Q: What surface of the target, a DUF6634 family protein from Alphaproteobacteria, does this 94-residue minibinder cover?

Target: MARRYTTELVSLYNQALDAVEQRDKFDLGAAPVLTGYVSVKVPTGRIFMFGNATDHPLLGNTLISTSDLVWLDHDVKIARTVSRFYRIEAKADFPKGSLVAAGYLWGRVLGDEELQCMLRENADRFRKLMN

Starting binder: MSEAERRLRRAAARLREVLREHGEPDAVVELDGPDGVRVTYADGDSFRVELRPDGIFDFSPDNEPDPLDDILVEAILPPPDAFPLPLPPFKRDV

Predicted starting complex, target first:
């Protein structure tokens, strides 16, 4: 068994991928808003978003770091983490590779092209691990 | 002792402490060349942490998610002055 994954993370990641494929069935207008966001690769290779959440069902209105980022589409301004959909607005103006932190969680800002490449690779990886 | 070596030894000591506290007391943590620390678990799995030229640690080679990721990332947290902005309080959605 590979130490680097949990069965829970594999399951949640795959559930999130399924939700993305079926996103037309969700009321995305009801999703919390993440404003001033940035996508961050932490040193272990995981990808998160930092930003200012509005109407978060558990956290309210506050600065957050999300669970693992699974999918993001800049044209429709929607992102999916392992936990939920977010409406995303006003991407933060950090140069790619900038060092940023949210508490103890820290990493480097991903540019849009690299982000999409890594999310595609992760989707393939987590689908294979499920099967 | 160089500053880089001092940084590596501190990171190794912190990683050793974190691994012991979180259920991996038999993991071996050792310096690996002039810029690295290697962690080897009891089952033979390993990873390397690299001190990059900008003074920031990173995992090398390309990392995959680890059950201890949050704890491992904390163990190699850069000093506060390495961040361009102050570290504001955040809430984590998990």
């Amino acid at each position: 068994m590979a130490r680097r994954y949990t069965t829970e993370l594999v399951s949640l990641y795959n559930q999130a991928l399924d939700a993305v494929e079926q996103r037309d069935k969700f009321d995305l207008g009801a999703a919390p808003v993440l404003t001033g966001y940035v996508s961050v690769k932490v040193p272990t290779g995981r990808i998160f978003m930092f930003g200012n959440a509005t109407d978060h069902p558990l956290l309210g209105n506050t600065l957050i770091s999300t669970s693992d980022l699974v999918w993001l589409d800049h044209d429709v301004k929607i992102a999916r983490t392992v936990s939920r959909f977010y409406r995303i607005e006003a991407k933060a103006d950090f140069p790619k590779g900038s060092l940023v932190a949210a508490g103890y969680l820290w990493g480097r800002v991903l540019g849009d092209e690299e982000l999409q490449c890594m999310l595609r690779e992760n989707a393939d990886r987590f689908r294979k691990l499920m099967n | 002792m160089s500053e880089a070596e001092r940084r590596l030894r501190r990171a190794a000591a912190r990683l050793r402490e974190v691994l012991r506290e979180h259920g991996e007391p038999d993991a071996v943590v050792e310096l690996d060349g002039p810029d690295g620390v290697r962690v080897t678990y009891a089952d033979g799995d390993s990873f390397r942490v690299e001190l990059r030229p900008d003074g920031i640690f990173d995992f090398s080679p390309d990392n995959e998610p680890d059950p201890l990721d949050d704890i491992l990332v904390e163990a190699i947290l850069p000093p506060p002055d390495a961040f361009p902005l102050p570290l504001p309080p955040f809430k984590r959605d998990v």

A: It covers the target's arginine-rich N-terminus, the Pro43–Arg46 stretch, a largely hydrophobic patch from Phe94 to Trp106, and the strand around Leu63. All structures and binding outcomes here are computed predictions, not measurements. Each design is compared with the baseline, the best so far.

Q: Should the binder with Phe83→Met and Arg92→Lys bind worse than the starting baseline?

A: Yes, it is predicted to. Binder Phe83 rests against target Leu99, Val100, Ala101 and Trp106, while Arg92 touches target Leu105. The variant has no reliable pose, and neither mutation can be blamed alone.

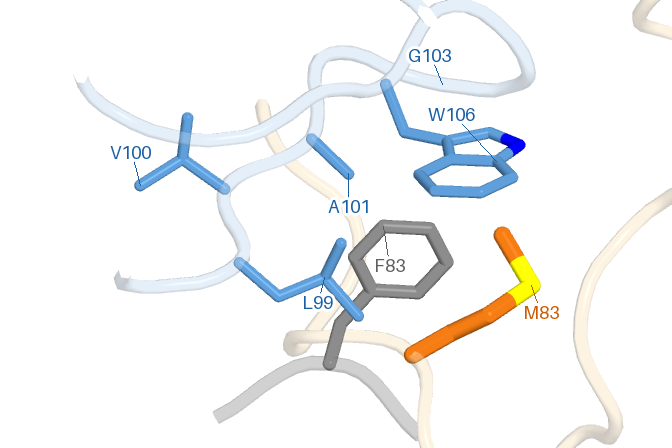
Phe83→Met, with the old side chain gray, the new one orange, and target residues including Leu99 and Trp106 blue. Throughout, dashed lines are the polar contacts of just the one model drawn; the description keeps to bonds found in a majority of the models.

Q: Is Phe47→Glu tolerated without loss of affinity?

A: No, predicted affinity drops, and the placement becomes uncertain. Binder Phe47 has no consistent target contact, so contacts don't explain this; a charge in its strand might disturb the fold.

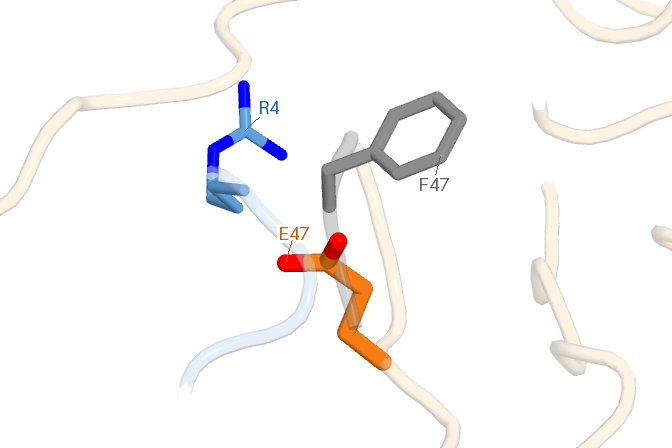
Phe47→Glu, overlaid on the earlier pose, with target Arg4.

Q: Is my colleague right that Asp43→Glu with Asp54→Pro binds more poorly?

A: Yes, according to the prediction. These binder loop aspartates form salt bridges with target Arg3 and Arg108, respectively. No dependable pose emerges afterward, perhaps because one side chain is lengthened and the other loses its charge.

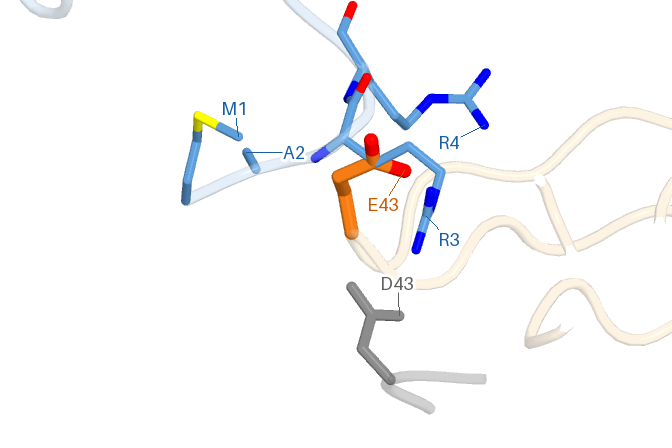
Asp43→Glu, overlaid on the earlier pose, near target Arg3 and Arg4.

Q: What happens to affinity with Val73→Gln and Leu87→Glu?

A: Predicted affinity falls. Binder Val73 sits against target Pro43 and Trp106, and Leu87 against target Ala101. Polar replacements plausibly suit these nonpolar partners poorly, though their contacts are unresolved.

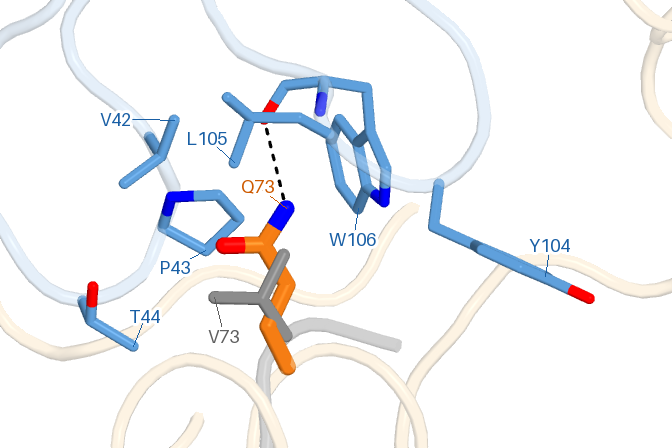
Val73→Gln beside target Pro43 and Trp106.

Q: Asp93→His: keep or toss?

A: Toss; modelled binding worsens. Near the binder's C-terminus, Asp93 hydrogen-bonds to target His56 and Tyr86 and pairs with Arg84. Bulkier, mostly neutral histidine probably cannot sustain that network, and the variant has no clear placement.

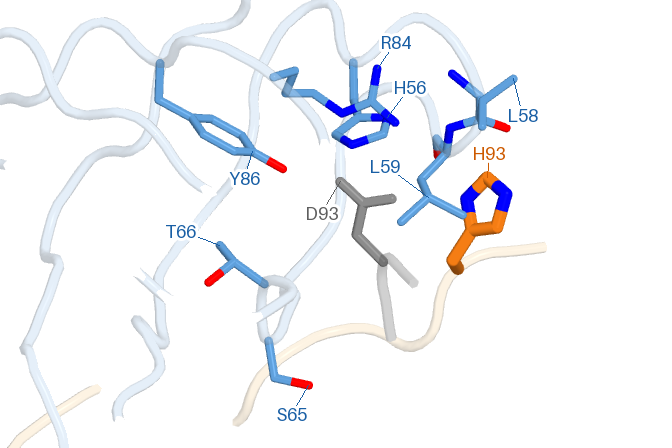
Asp93→His, overlaid on the earlier pose, among target His56, Arg84 and Tyr86.

Q: Should we expect weaker binding from Asp54→Asn with Phe83→Tyr?

A: Yes, it is predicted to trail the baseline. Asparagine lacks the charge that pairs with target Arg108, and tyrosine brings a hydroxyl to the hydrophobic patch. Either could matter, but the new pose is too uncertain to tell.

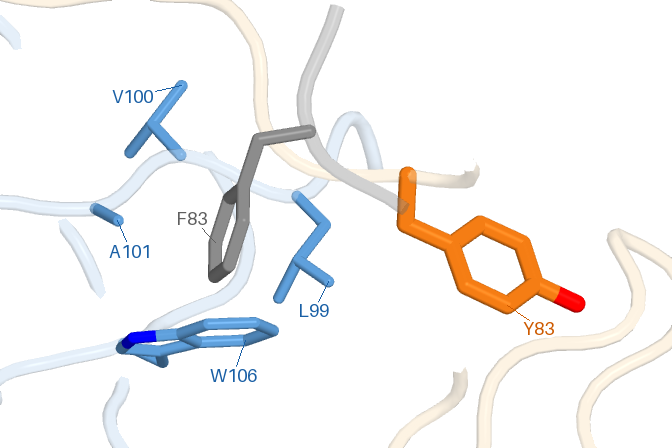
Phe83→Tyr near target Leu99, Val100, Ala101 and Trp106.

Q: Are Pro67→Val and Asp69→Glu tolerated?

A: No, computed affinity declines. Binder Pro67 lies against target Arg3, Arg4 and Thr6, while helical Asp69 hydrogen-bonds to target Thr44 and pairs with Arg46. The variant cannot be placed reliably, leaving the cause open.

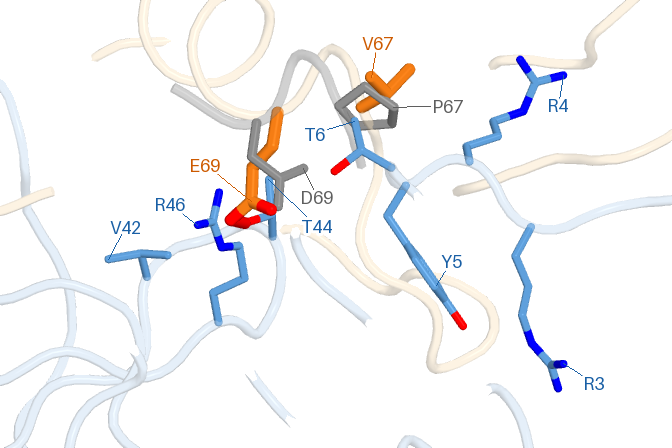
Pro67→Val and Asp69→Glu near target Arg4, Thr44 and Arg46.

Q: My colleague suspects Ala82→Val weakens binding. Does it?

A: The prediction agrees. Binder Ala82, in a loop, only grazes target Leu99, and valine yields no trustworthy pose, so the contacts offer little explanation.

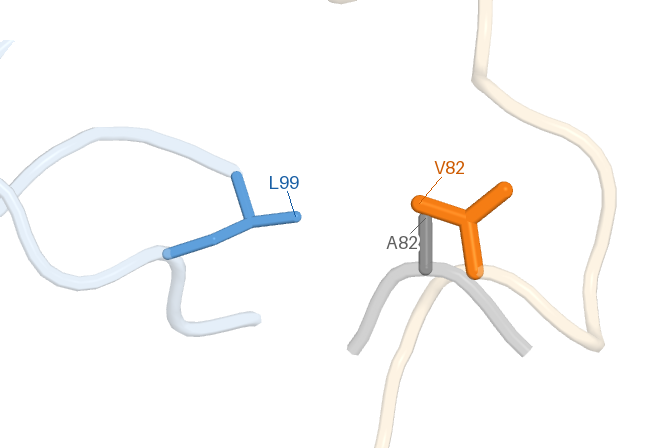
Ala82→Val beside target Leu99.

Q: How does affinity respond to Pro65→Ser and Asp69→Leu?

A: It is expected to fall. Binder Pro65 touches target Tyr5 and Arg46, and leucine cannot reproduce Asp69's polar bonds. The new contacts are unknown, but both designs replacing Asp69 lose, hinting that its length and charge matter, although each carries a second mutation.

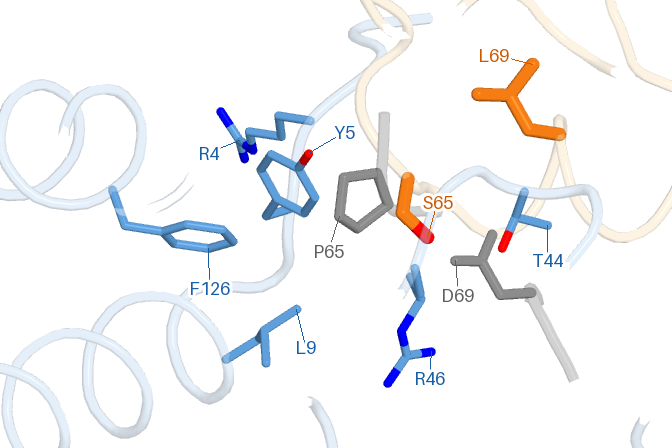
Pro65→Ser and Asp69→Leu near target Tyr5, Thr44 and Arg46.

Q: Phe59→Leu with Pro78→Thr: keep or toss?

A: Toss; predicted binding worsens, so the starting binder remains the baseline. Binder Phe59, on a strand, covers target Pro43 and Thr44, and loop residue Pro78 leans on target Trp106. Losing either ring might loosen the packing, but the variant has no credible pose to show it.

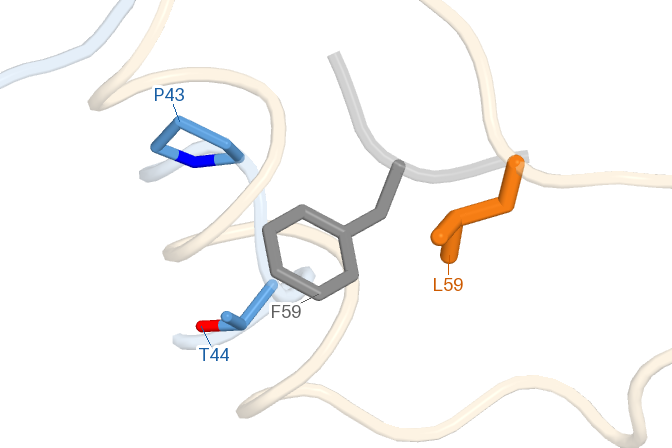
Phe59→Leu, overlaid on the earlier pose, beside target Pro43 and Thr44.

Q: Should the design with Pro65→Leu and Phe90→Val bind worse than the baseline?

A: No, it is predicted to bind better, and both loop mutations enter the baseline. Binder Leu65 trades target Tyr5 and Arg46 for Thr6 and Phe126, its backbone hydrogen-bonding to Thr6. Val90 retains target Leu63, Ile64 and Ala102 and adds Ser65. Binder Asp62 and Asn63 also engage target Thr44, while Glu64 releases target Arg4. Leucine's longer reach may help, though neither mutation is isolated.

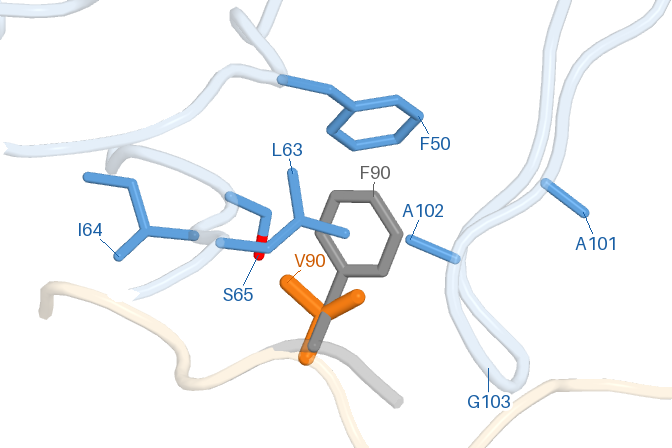
Phe90→Val near target Leu63, Ile64, Ser65 and Ala102.

Q: Are Asn63→His and Leu77→Arg tolerated without loss of affinity?

A: Yes, and computed affinity even improves, so both carry forward. Binder Leu77, just past a helix, touches target Tyr104 and Trp106; arginine stays against Trp106 and hydrogen-bonds to the backbone of Gly103 and Tyr104. Its long stem and polar tip may suit this edge of the patch. Binder His63 rests on target Thr44 without asparagine's backbone bond, and binder Asp62 and Glu64 lose contacts there. Either mutation could supply the gain.

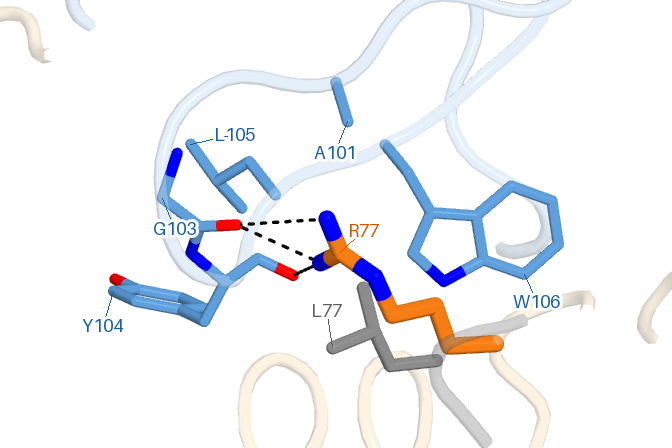
Leu77→Arg beside target Gly103, Tyr104 and Trp106.

Q: Is it true, as my colleague thinks, that Asp45→Trp with Arg77→Leu binds more poorly?

A: Yes, that is the prediction. Binder Asp45, on a strand, only skims the target's N-terminus, whereas tryptophan lies against target Arg3, which also regains salt bridges with binder Glu24 and Asp43. Leu77 keeps target Trp106 but gives up arginine's hydrogen bonds. This supports a role for those bonds, although tryptophan may carry its own cost.

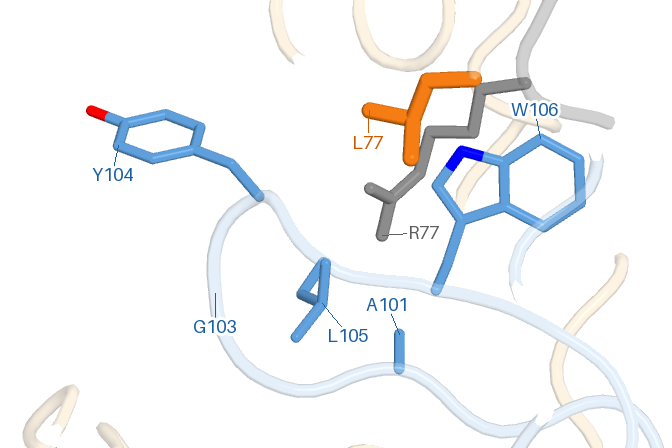
Arg77→Leu beside target Gly103, Tyr104 and Trp106.

Q: What happens to affinity when Asp66→Thr and Leu85→Tyr are introduced?

A: Modelled affinity rises, and both loop mutations join the baseline. Binder Leu85 touches only target Phe94, while tyrosine's broader ring also reaches Pro95 and Ser98, a plausible benefit. Thr66 contacts target Arg3 without aspartate's salt bridge, and binder Glu24 and Asp43 pair with that arginine instead. Binder Asp54 loses its bridge to target Arg108. The two mutations' effects cannot be separated.

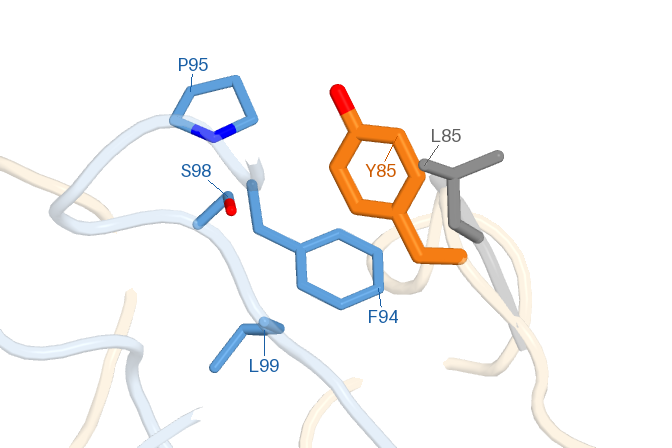
Leu85→Tyr near target Phe94, Pro95 and Ser98.

Q: Glu74→Leu with Tyr85→Glu: keep or toss?

A: Toss; binding is expected to worsen. On the binder's helix, Leu74 settles against target Tyr104, which glutamate only brushes. Glu85, however, loses target Pro95 and Ser98 and hardly reaches Phe94, and binder Leu87 loses its backbone bond to target Ala101. The missing aromatic packing is a likely cause, though Leu74 may contribute.

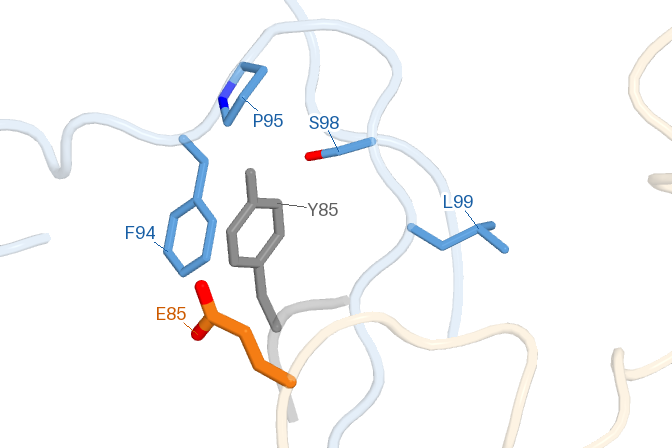
Tyr85→Glu near target Phe94, Pro95 and Ser98.

Q: Should the Pro67→Asp design bind worse than the baseline?

A: No, it is predicted to bind better, and it is kept. In the baseline, binder Pro67 touches target Tyr5. Aspartate instead lies against target Arg4 and hydrogen-bonds to its backbone through both side chain and backbone. Binder Leu65 gains a backbone pairing with target Thr6, and binder Asp45 a hydrogen bond to target Tyr5. Aspartate probably helps by offering a carboxylate and the backbone NH that proline lacks. Valine also has that NH, but its losing design has a different loop and a second mutation.

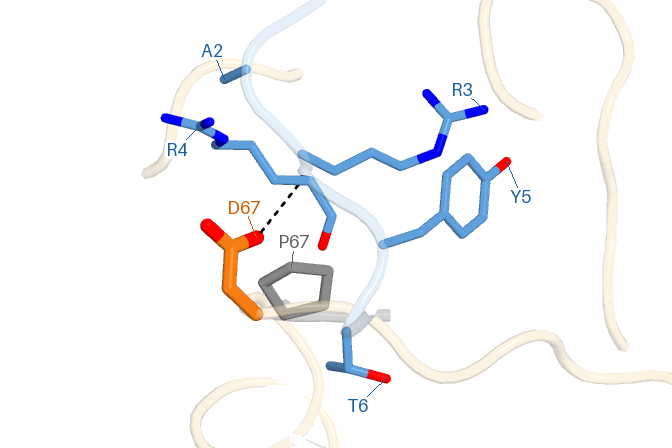
Pro67→Asp beside target Arg3, Arg4 and Tyr5.

Q: Which design is best overall?

A: The one with Asn63→His, Pro65→Leu, Asp66→Thr, Pro67→Asp, Leu77→Arg, Leu85→Tyr and Phe90→Val. It is predicted to bind far better than the start, with a confidently modelled interface.

Final binder: MSEAERRLRRAAARLREVLREHGEPDAVVELDGPDGVRVTYADGDSFRVELRPDGIFDFSPDHELTDLDDILVEAIRPPPDAFPYPLPPVKRDV

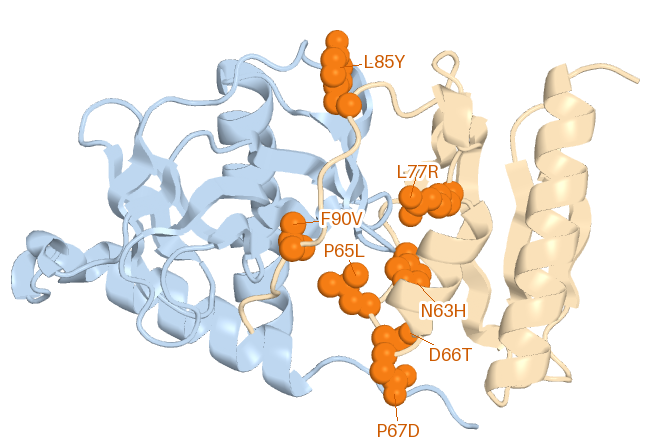
The final complex, with the target pale blue, the binder pale orange, and side chains that differ from the start as orange spheres.

Q: What does this target want from a binder?

A: The predictions favor nonpolar binder side chains, Phe59, Val73, Pro78, Phe83 and Leu87, over target Pro43 and the Leu99–Trp106 patch. At the patch's edges, they favor an aromatic ring at binder position 85 and a long hydrogen-bond donor at 77. Along the target's N-terminus, they favor Leu65 and Asp67 in a loop that pairs backbone to backbone, with binder acids around target Arg3. The binder's tail follows the target's Leu63 strand, with nonpolar Val90 against it and Asp93 bonded to target His56, Arg84 and Tyr86.

They disfavor histidine at binder position 93, glutamate at 47 and valine at 82, even though the last two positions have little contact with the target. Polar replacements at 73 and 87, glutamate at 85, and changes to Asp69 or Phe83 also look risky, though that evidence comes only from paired mutations.